Side-chain changes in a minibinder against RimM

The target was ribosome maturation factor RimM from Bacillota.

Target sequence: MRPDFITVGEIVAPHGYRGALKVLPLTDFPERFLGMKEAMVLLKGRRTTYTVKRARLHGKFVLLELVGVERMEEAEALRGGLVQVPREEVYPLPPGHYYIFDLIGMEVFTEEGAFLGKIEAVLSTRANDVFSVRSPEGKEILIPALKTVVCSVDVPGRKMTVKLPEGLL

Starting minibinder sequence: SLREELERIMYRDLAPDLERFLQASPEEKKRLAKEILQKAVDHLASEEGHERFRSYFPDMSEEQLAIAQTMFLQVILDFMENN

The predicted pose of the binder on its target:
């Protein structure tokens, strides 16, 4: 099952004395913070949503200003908090690239419509990724993640279509 | 065939692992199967392992090699599932 919220950063320190937060990005796309209107902070098992006043890049960090966090003491209280966003706000990848969590559980079919099973894992080799697909019979089938093999990926529909290389199975 | 050659490579290169697997109890076989497969995956992820595999098939394109490596892992899986 896909998680509802994705962690995109960690609050590591206050910045200045007016409540700004120094956030270490935990995403490959820290610029996503620049358009953020709301920030959800998970701290000590509690998740609190804040309105973002301003965000800017600062070296390897993001400086984040939140409504209601306006003094250093308030910012310090948020140290260690995880900044999260709803899944639908995750920064989009280039075409043909996918997050592993979006691939897990996806149903895999041949071009002819035969059901092969569901993606259970993604194995990484030097040449390419390999999808581990679990069949309804419990057999593990390995599919190379090559453009000539993977015909289509429908993330909302949870479906992948593949053209099996001759001799693979 | 390519599959038969990959089986021969498996028996040669993974001989001690396969012997340990065959001698294991059914419960140990489940654990060993995961370990042996992951060891093969890690080897193919390394520069040394990738280049060694390429040396077995010097005339293959990068795409053909990627398919052959996937077939090699599948051969290992099939062996462990059938024994």
């Amino acid at each position: 099952m896909r998680p509802d919220f994705i962690t995109v950063g960690e609050i590591v320190a206050p910045h200045g004395y007016r409540g700004a937060l120094k956030v270490l990005p935990l995403t490959d796309f820290p610029e996503r913070f620049l358009g953020m209107k709301e920030a959800m902070v998970l701290l000590k098992g509690r998740r609190t949503t804040y309105t973002v006043k301003r965000a800017r890049l600062h070296g390897k960090f993001v400086l984040l200003e939140l409504v209601g966090v306006e003094r250093m003491e308030e910012a310090e209280a948020l140290r260690g908090g995880l900044v999260q966003v709803p899944r639908e706000e995750v920064y989009p990848l280039p075409p043909g690239h996918y997050y592993i969590f979006d691939l897990i559980g996806m149903e895999v079919f041949t071009e002819e419509g035969a059901f092969l099973g569901k993606i259970e894992a993604v194995l990484s080799t030097r040449a390419n990724d390999v999808f581990s697909v679990r069949s309804p019979e419990g057999k593990e089938i390995l599919i190379p993640a090559l453009k000539t093999v993977v015909c289509s990926v429908d993330v909302p529909g949870r479906k992948m279509t593949v053209k099996l290389p001759e001799g693979l199975l | 065939s390519l599959r038969e050659e990959l089986e021969r490579i498996m028996y040669r290169d993974l001989a001690p692992d396969l012997e340990r697997f065959l001698q294991a109890s059914p419960e140990e076989k489940k654990r060993l199967a995961k370990e042996i497969l992951q060891k093969a995956v890690d080897h193919l992820a390394s520069e040394e392992g990738h280049e060694r595999f390429r040396s077995y098939f010097p005339d293959m394109s990068e795409e053909q090699l990627a398919i052959a490596q996937t077939m090699f892992l599948q051969v290992i899986l099939d062996f462990m599932e059938n024994n």

All structures and binding effects described here were computed predictions, and none was measured.

In round 1, the change L77V in binder helix 4 was predicted to boost binding, and the variant replaced the starting design as the reference. L77 had rested against target E140 and L142. The shorter valine kept the E140 contact, and binder E81, a turn further along, gained contact with target K139. A compact side chain may have let this end of the helix settle against the target strand.

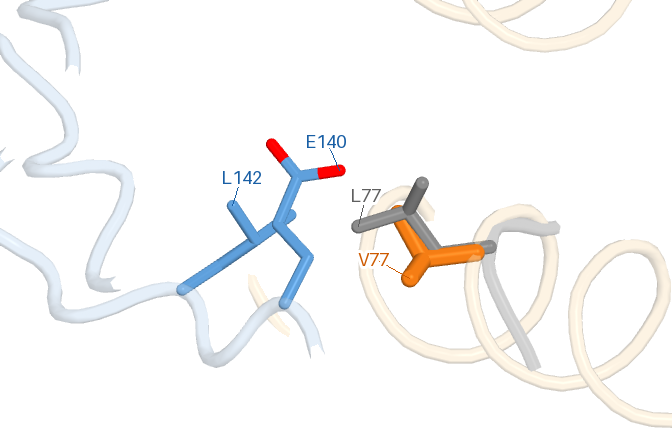
L77V is shown with target E140 and L142, with the old side chain in gray, the new one in orange and target residues in blue. Only one of the repeated predictions is pictured each time, with dashes for its possible hydrogen bonds; the description keeps to bonds found in a majority of the models.

Round 2 introduced E81K in helix 4, and computed binding went down, so E81 was retained. The glutamate had lain against target K139 and hydrogen-bonded to the backbone of target E140, whereas lysine only grazed target G138 and K139. Losing that bond and placing a positive charge near a target lysine were both plausible costs.

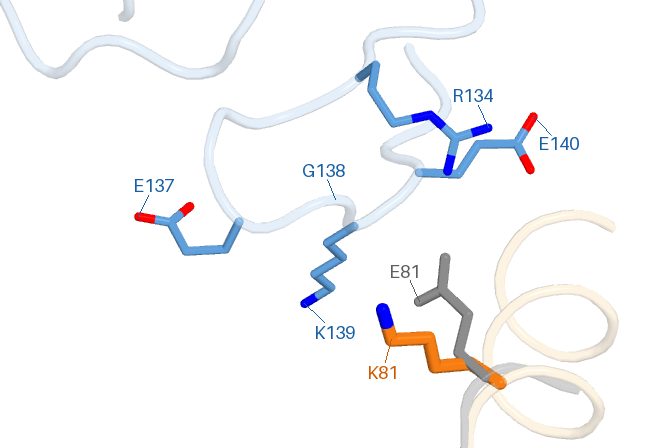
E81K is shown with target R134, E137, G138, K139 and E140.

Round 3 combined A45V in helix 2 with E47Q in helix 3; the pair underperformed the reference in silico and was dropped. V45 stayed against target T125 and added a hydrogen bond from its backbone to target R126, but Q47 lost the glutamate's salt bridge to R126 and scarcely reached that residue. Binder V41 and H50 also lost contact with target L123 and A127, respectively, and the backbone hydrogen bond between binder L44 and target R126 disappeared. These losses suggested that the whole segment had shifted.

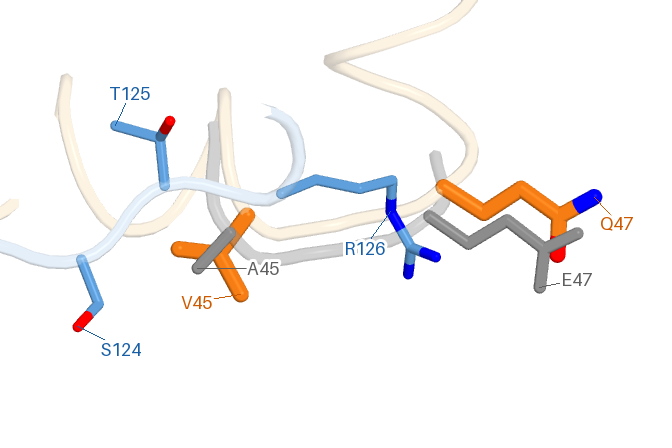
A45V and E47Q are shown with target S124, T125 and R126.

In round 4, Q38H in helix 2 left predicted affinity essentially unchanged and was not kept. Both glutamine and histidine made only glancing contact with target L123, consistent with a position at the margin of the interface.

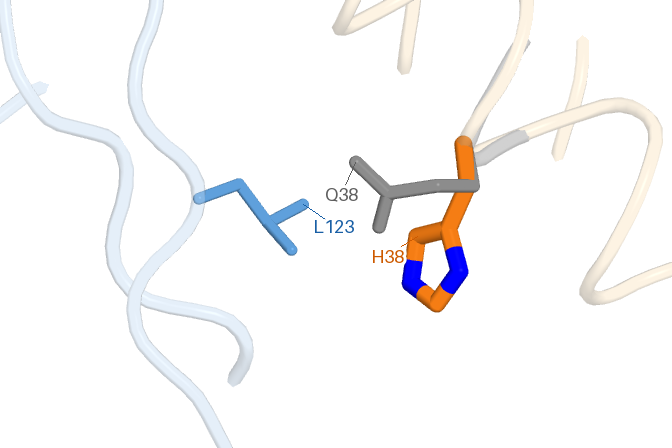
Q38H is shown with target L123.

Round 5 paired L37F in helix 2 with L73F in helix 4. Predicted affinity fell, and the reference stood. Both leucines had only skimmed the target, while F37 pressed against target L123 and L142, and F73 against target T125. Binder L44, however, lost its own contact with T125. The rings may have crowded an existing fit, although the loss could not be assigned to either one.

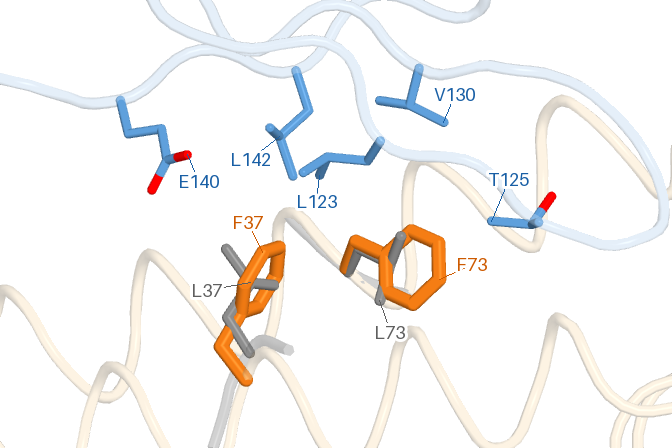
L37F and L73F are shown with target L123, T125, V130, E140 and L142.

In round 6, L73W performed on a par with the reference in silico and was not adopted. Tryptophan lay against target T125 and V130, where leucine had merely brushed T125 and L142. Meanwhile, binder V41 lost target L123, and binder L44 lost both its contact with target T125 and its backbone bond to R126. The larger side chain appeared to trade contacts from helix 2 for its own.

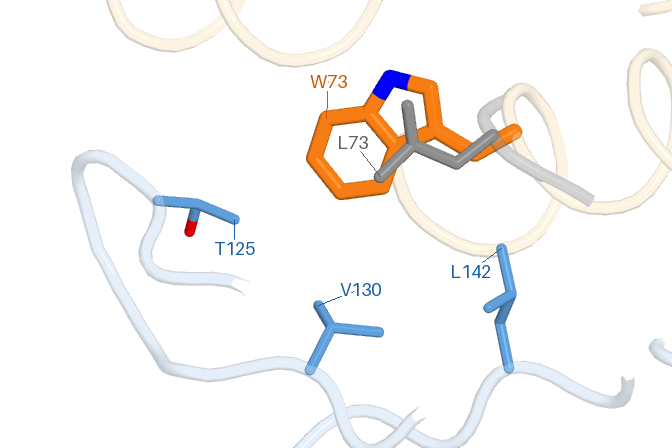
L73W is shown with target T125, V130 and L142.

Round 7 introduced Q74I in helix 4. Computed binding went down sharply, and Q74 was retained. The glutamine had hydrogen-bonded to the backbone of target E140 and L142. Isoleucine instead made nonpolar contact with target L142 and L168, and binder T70 lost its contact with L168. An amide can both donate and accept hydrogen bonds, which suits exposed strand backbone. A hydrocarbon side chain probably covered those polar groups without satisfying them.

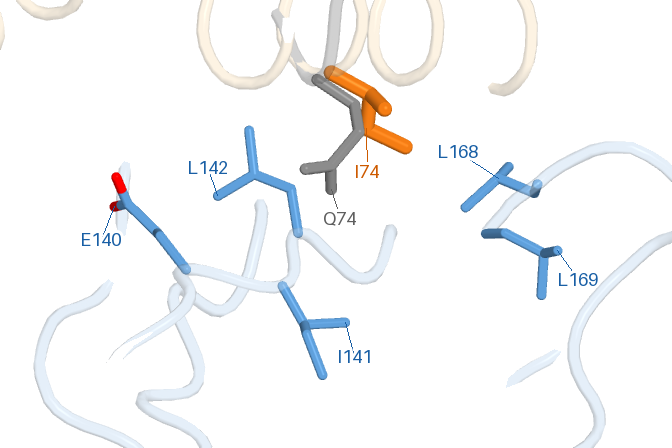
Q74I is shown with target E140, I141, L142, L168 and L169.

In round 8, A66S and E81K, both in helix 4, were together predicted to diminish binding, and neither was kept. S66 preserved the alanine's contact with target L146 and added a hydrogen bond to target N128, while binder T70 gained target I143. K81 again lost the glutamate's interactions with target K139 and E140. Given round 2, E81K could account for the decline, leaving the effect of A66S unresolved.

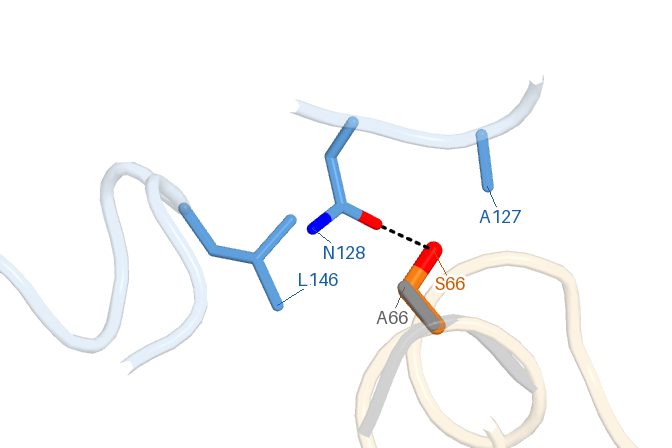
A66S is shown with target A127, N128 and L146.

Round 9 tested E47Q alone; computed binding held about level, and the reference stayed. Glutamine remained against target R126 without the salt bridge, so that charge pair seemed to contribute little, as is common for solvent-exposed pairs. By inference, the decline in round 3 arose from A45V or from the combination.

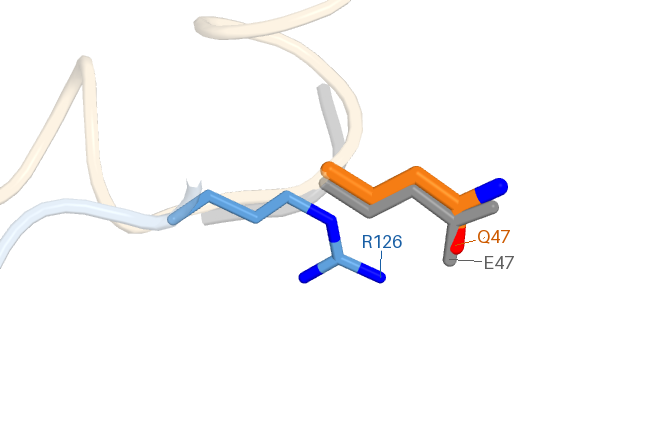
E47Q is shown with target R126.

Round 10 combined E5Q in helix 1 with S46T in the loop between helices 2 and 3. Predicted affinity rose, and both changes joined L77V in the new reference. Binder residue 5 had no persistent target contact in either form, and threonine at 46, like serine, only grazed target R126. The contacts did not explain the gain, and neither change could be credited separately.

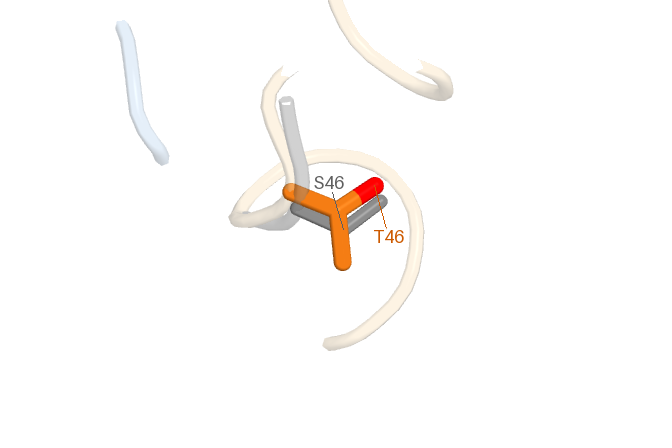
S46T is shown, with no target residue near enough to be drawn.

With V77Y in round 11, predicted affinity fell steeply, and valine was retained. In the current reference, V77 contacted both target E140 and L142. Tyrosine stayed against E140 and hydrogen-bonded to its backbone but lost L142, while binder E81 lost its own bond to that backbone. New contacts from binder T70 to target V130 and I143, and from binder M71 to target G167, did not compensate, nor did separating the like charges of E81 and E140. As in round 1, the smaller side chain fared better, suggesting limited room at this position.

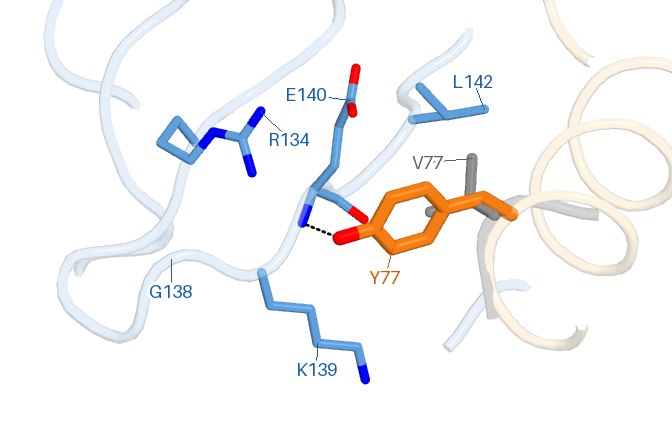
V77Y is shown with target R134, G138, K139, E140 and L142.

In round 12, L44F in helix 2 made no appreciable difference to computed binding and was not carried forward. Phenylalanine preserved the contact with target T125 and the backbone-to-backbone bond with target R126. Binder Q69 gained contact and a hydrogen bond with T125 as binder A45 lost touch with it, apparently an even exchange.

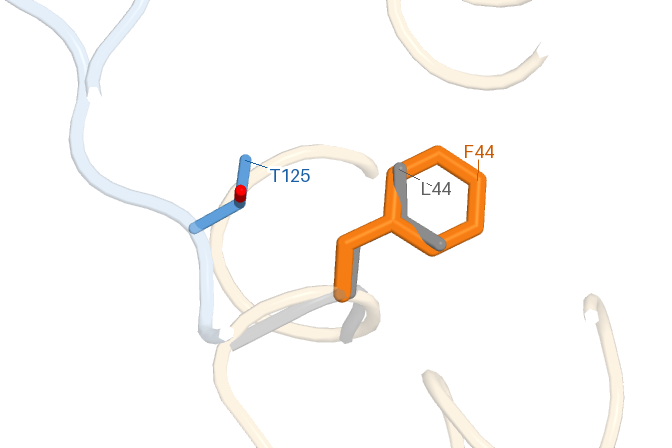
L44F is shown with target T125, with the old binder superimposed on the new pose.

Round 13 paired H50D in helix 3 with L65I in helix 4, and the variant roughly matched the reference in silico without replacing it. Aspartate lay against target R126 as histidine had, and I65 brushed target A127, where leucine had made no lasting contact. Binder A66 gained contact with target N128, binder Q69 hydrogen-bonded to target T125, and the charges of binder E81 and target E140 were no longer close. These adjustments brought no net predicted benefit.

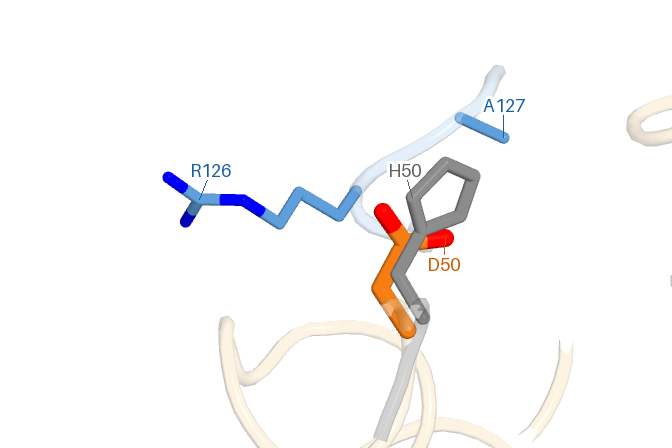
H50D is shown with target R126 and A127.

In round 14, R12K in helix 1 and F72Y in helix 4 left predicted affinity about where it was, and neither was adopted. Neither position engaged the target consistently before or after these conservative changes. The like charges of binder E81 and target E140 again moved apart, with no evident advantage.

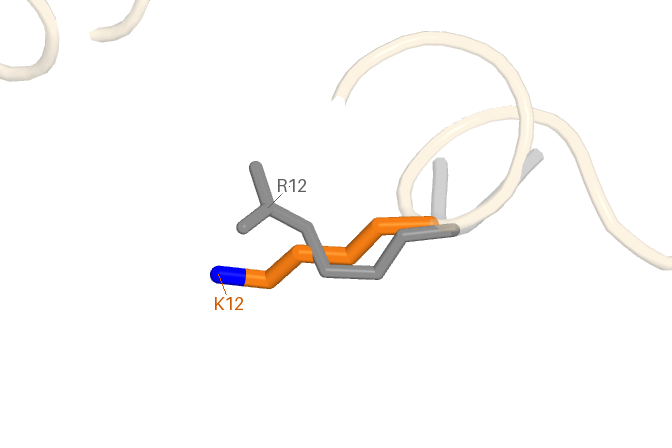
R12K is shown, with no target residue close enough to appear.

Round 15 tested H50D alone. Computed binding was effectively unchanged, and H50 was retained. Both side chains rested against target R126, and aspartate formed no salt bridge with it in the model. Together with round 9, this suggested that negative charge near that arginine mattered little.

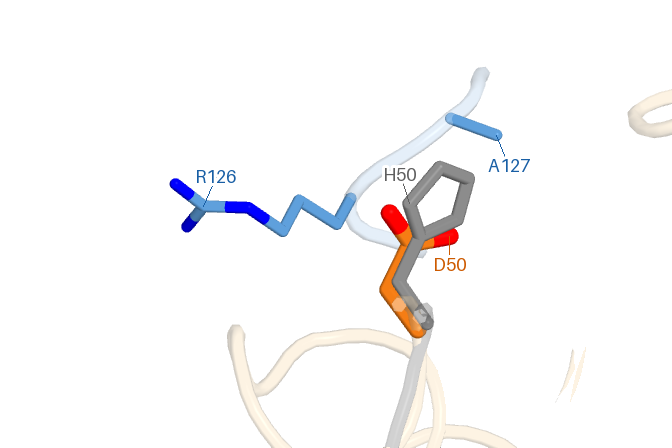
H50D is shown beside target R126 and A127.

The best design overall was the reference from round 10, carrying E5Q, S46T and L77V. It outperformed the starting design in silico by a wide margin, and its interface was predicted with confidence.

Final minibinder sequence: SLREQLERIMYRDLAPDLERFLQASPEEKKRLAKEILQKAVDHLATEEGHERFRSYFPDMSEEQLAIAQTMFLQVIVDFMENN

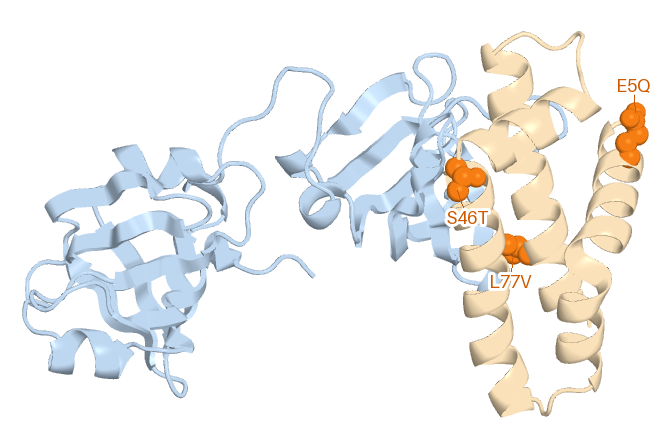
The whole final complex is shown with the target in pale blue, the binder in pale orange and the side chains that differ from the start as orange spheres.

Overall, the predictions favored a binder whose helix 4 offered hydrogen bonds to the backbone of the target strand around E140 and L142. The clearest preferences were for glutamine at binder position 74, a compact nonpolar residue such as valine at 77, and glutamate over lysine at 81, despite its closeness to target E140. Along the same helix, binder A66, I67, T70 and M71 covered a nonpolar surface formed by target L142, P144, L146, P165 and L168, and binder E63 hydrogen-bonded to target T148. None of these latter positions was varied alone.

At a second patch, binder V41, L44, A45, E47 and H50 met target L123, T125 and R126, with a backbone bond from L44 to R126. Here the predictions tolerated leucine or phenylalanine at binder position 44 and were largely indifferent to the charge changes tried at 47 and 50. Alanine remained the safer choice at 45, and binder Q5 and T46 were favored as a pair for unexplained reasons. The predictions argued against a nonpolar replacement at 74, a large ring at 77, a positive charge at 81 and paired aromatic residues at 37 and 73. Added contacts brought no predicted gain when they displaced existing hydrogen bonds to the target backbone.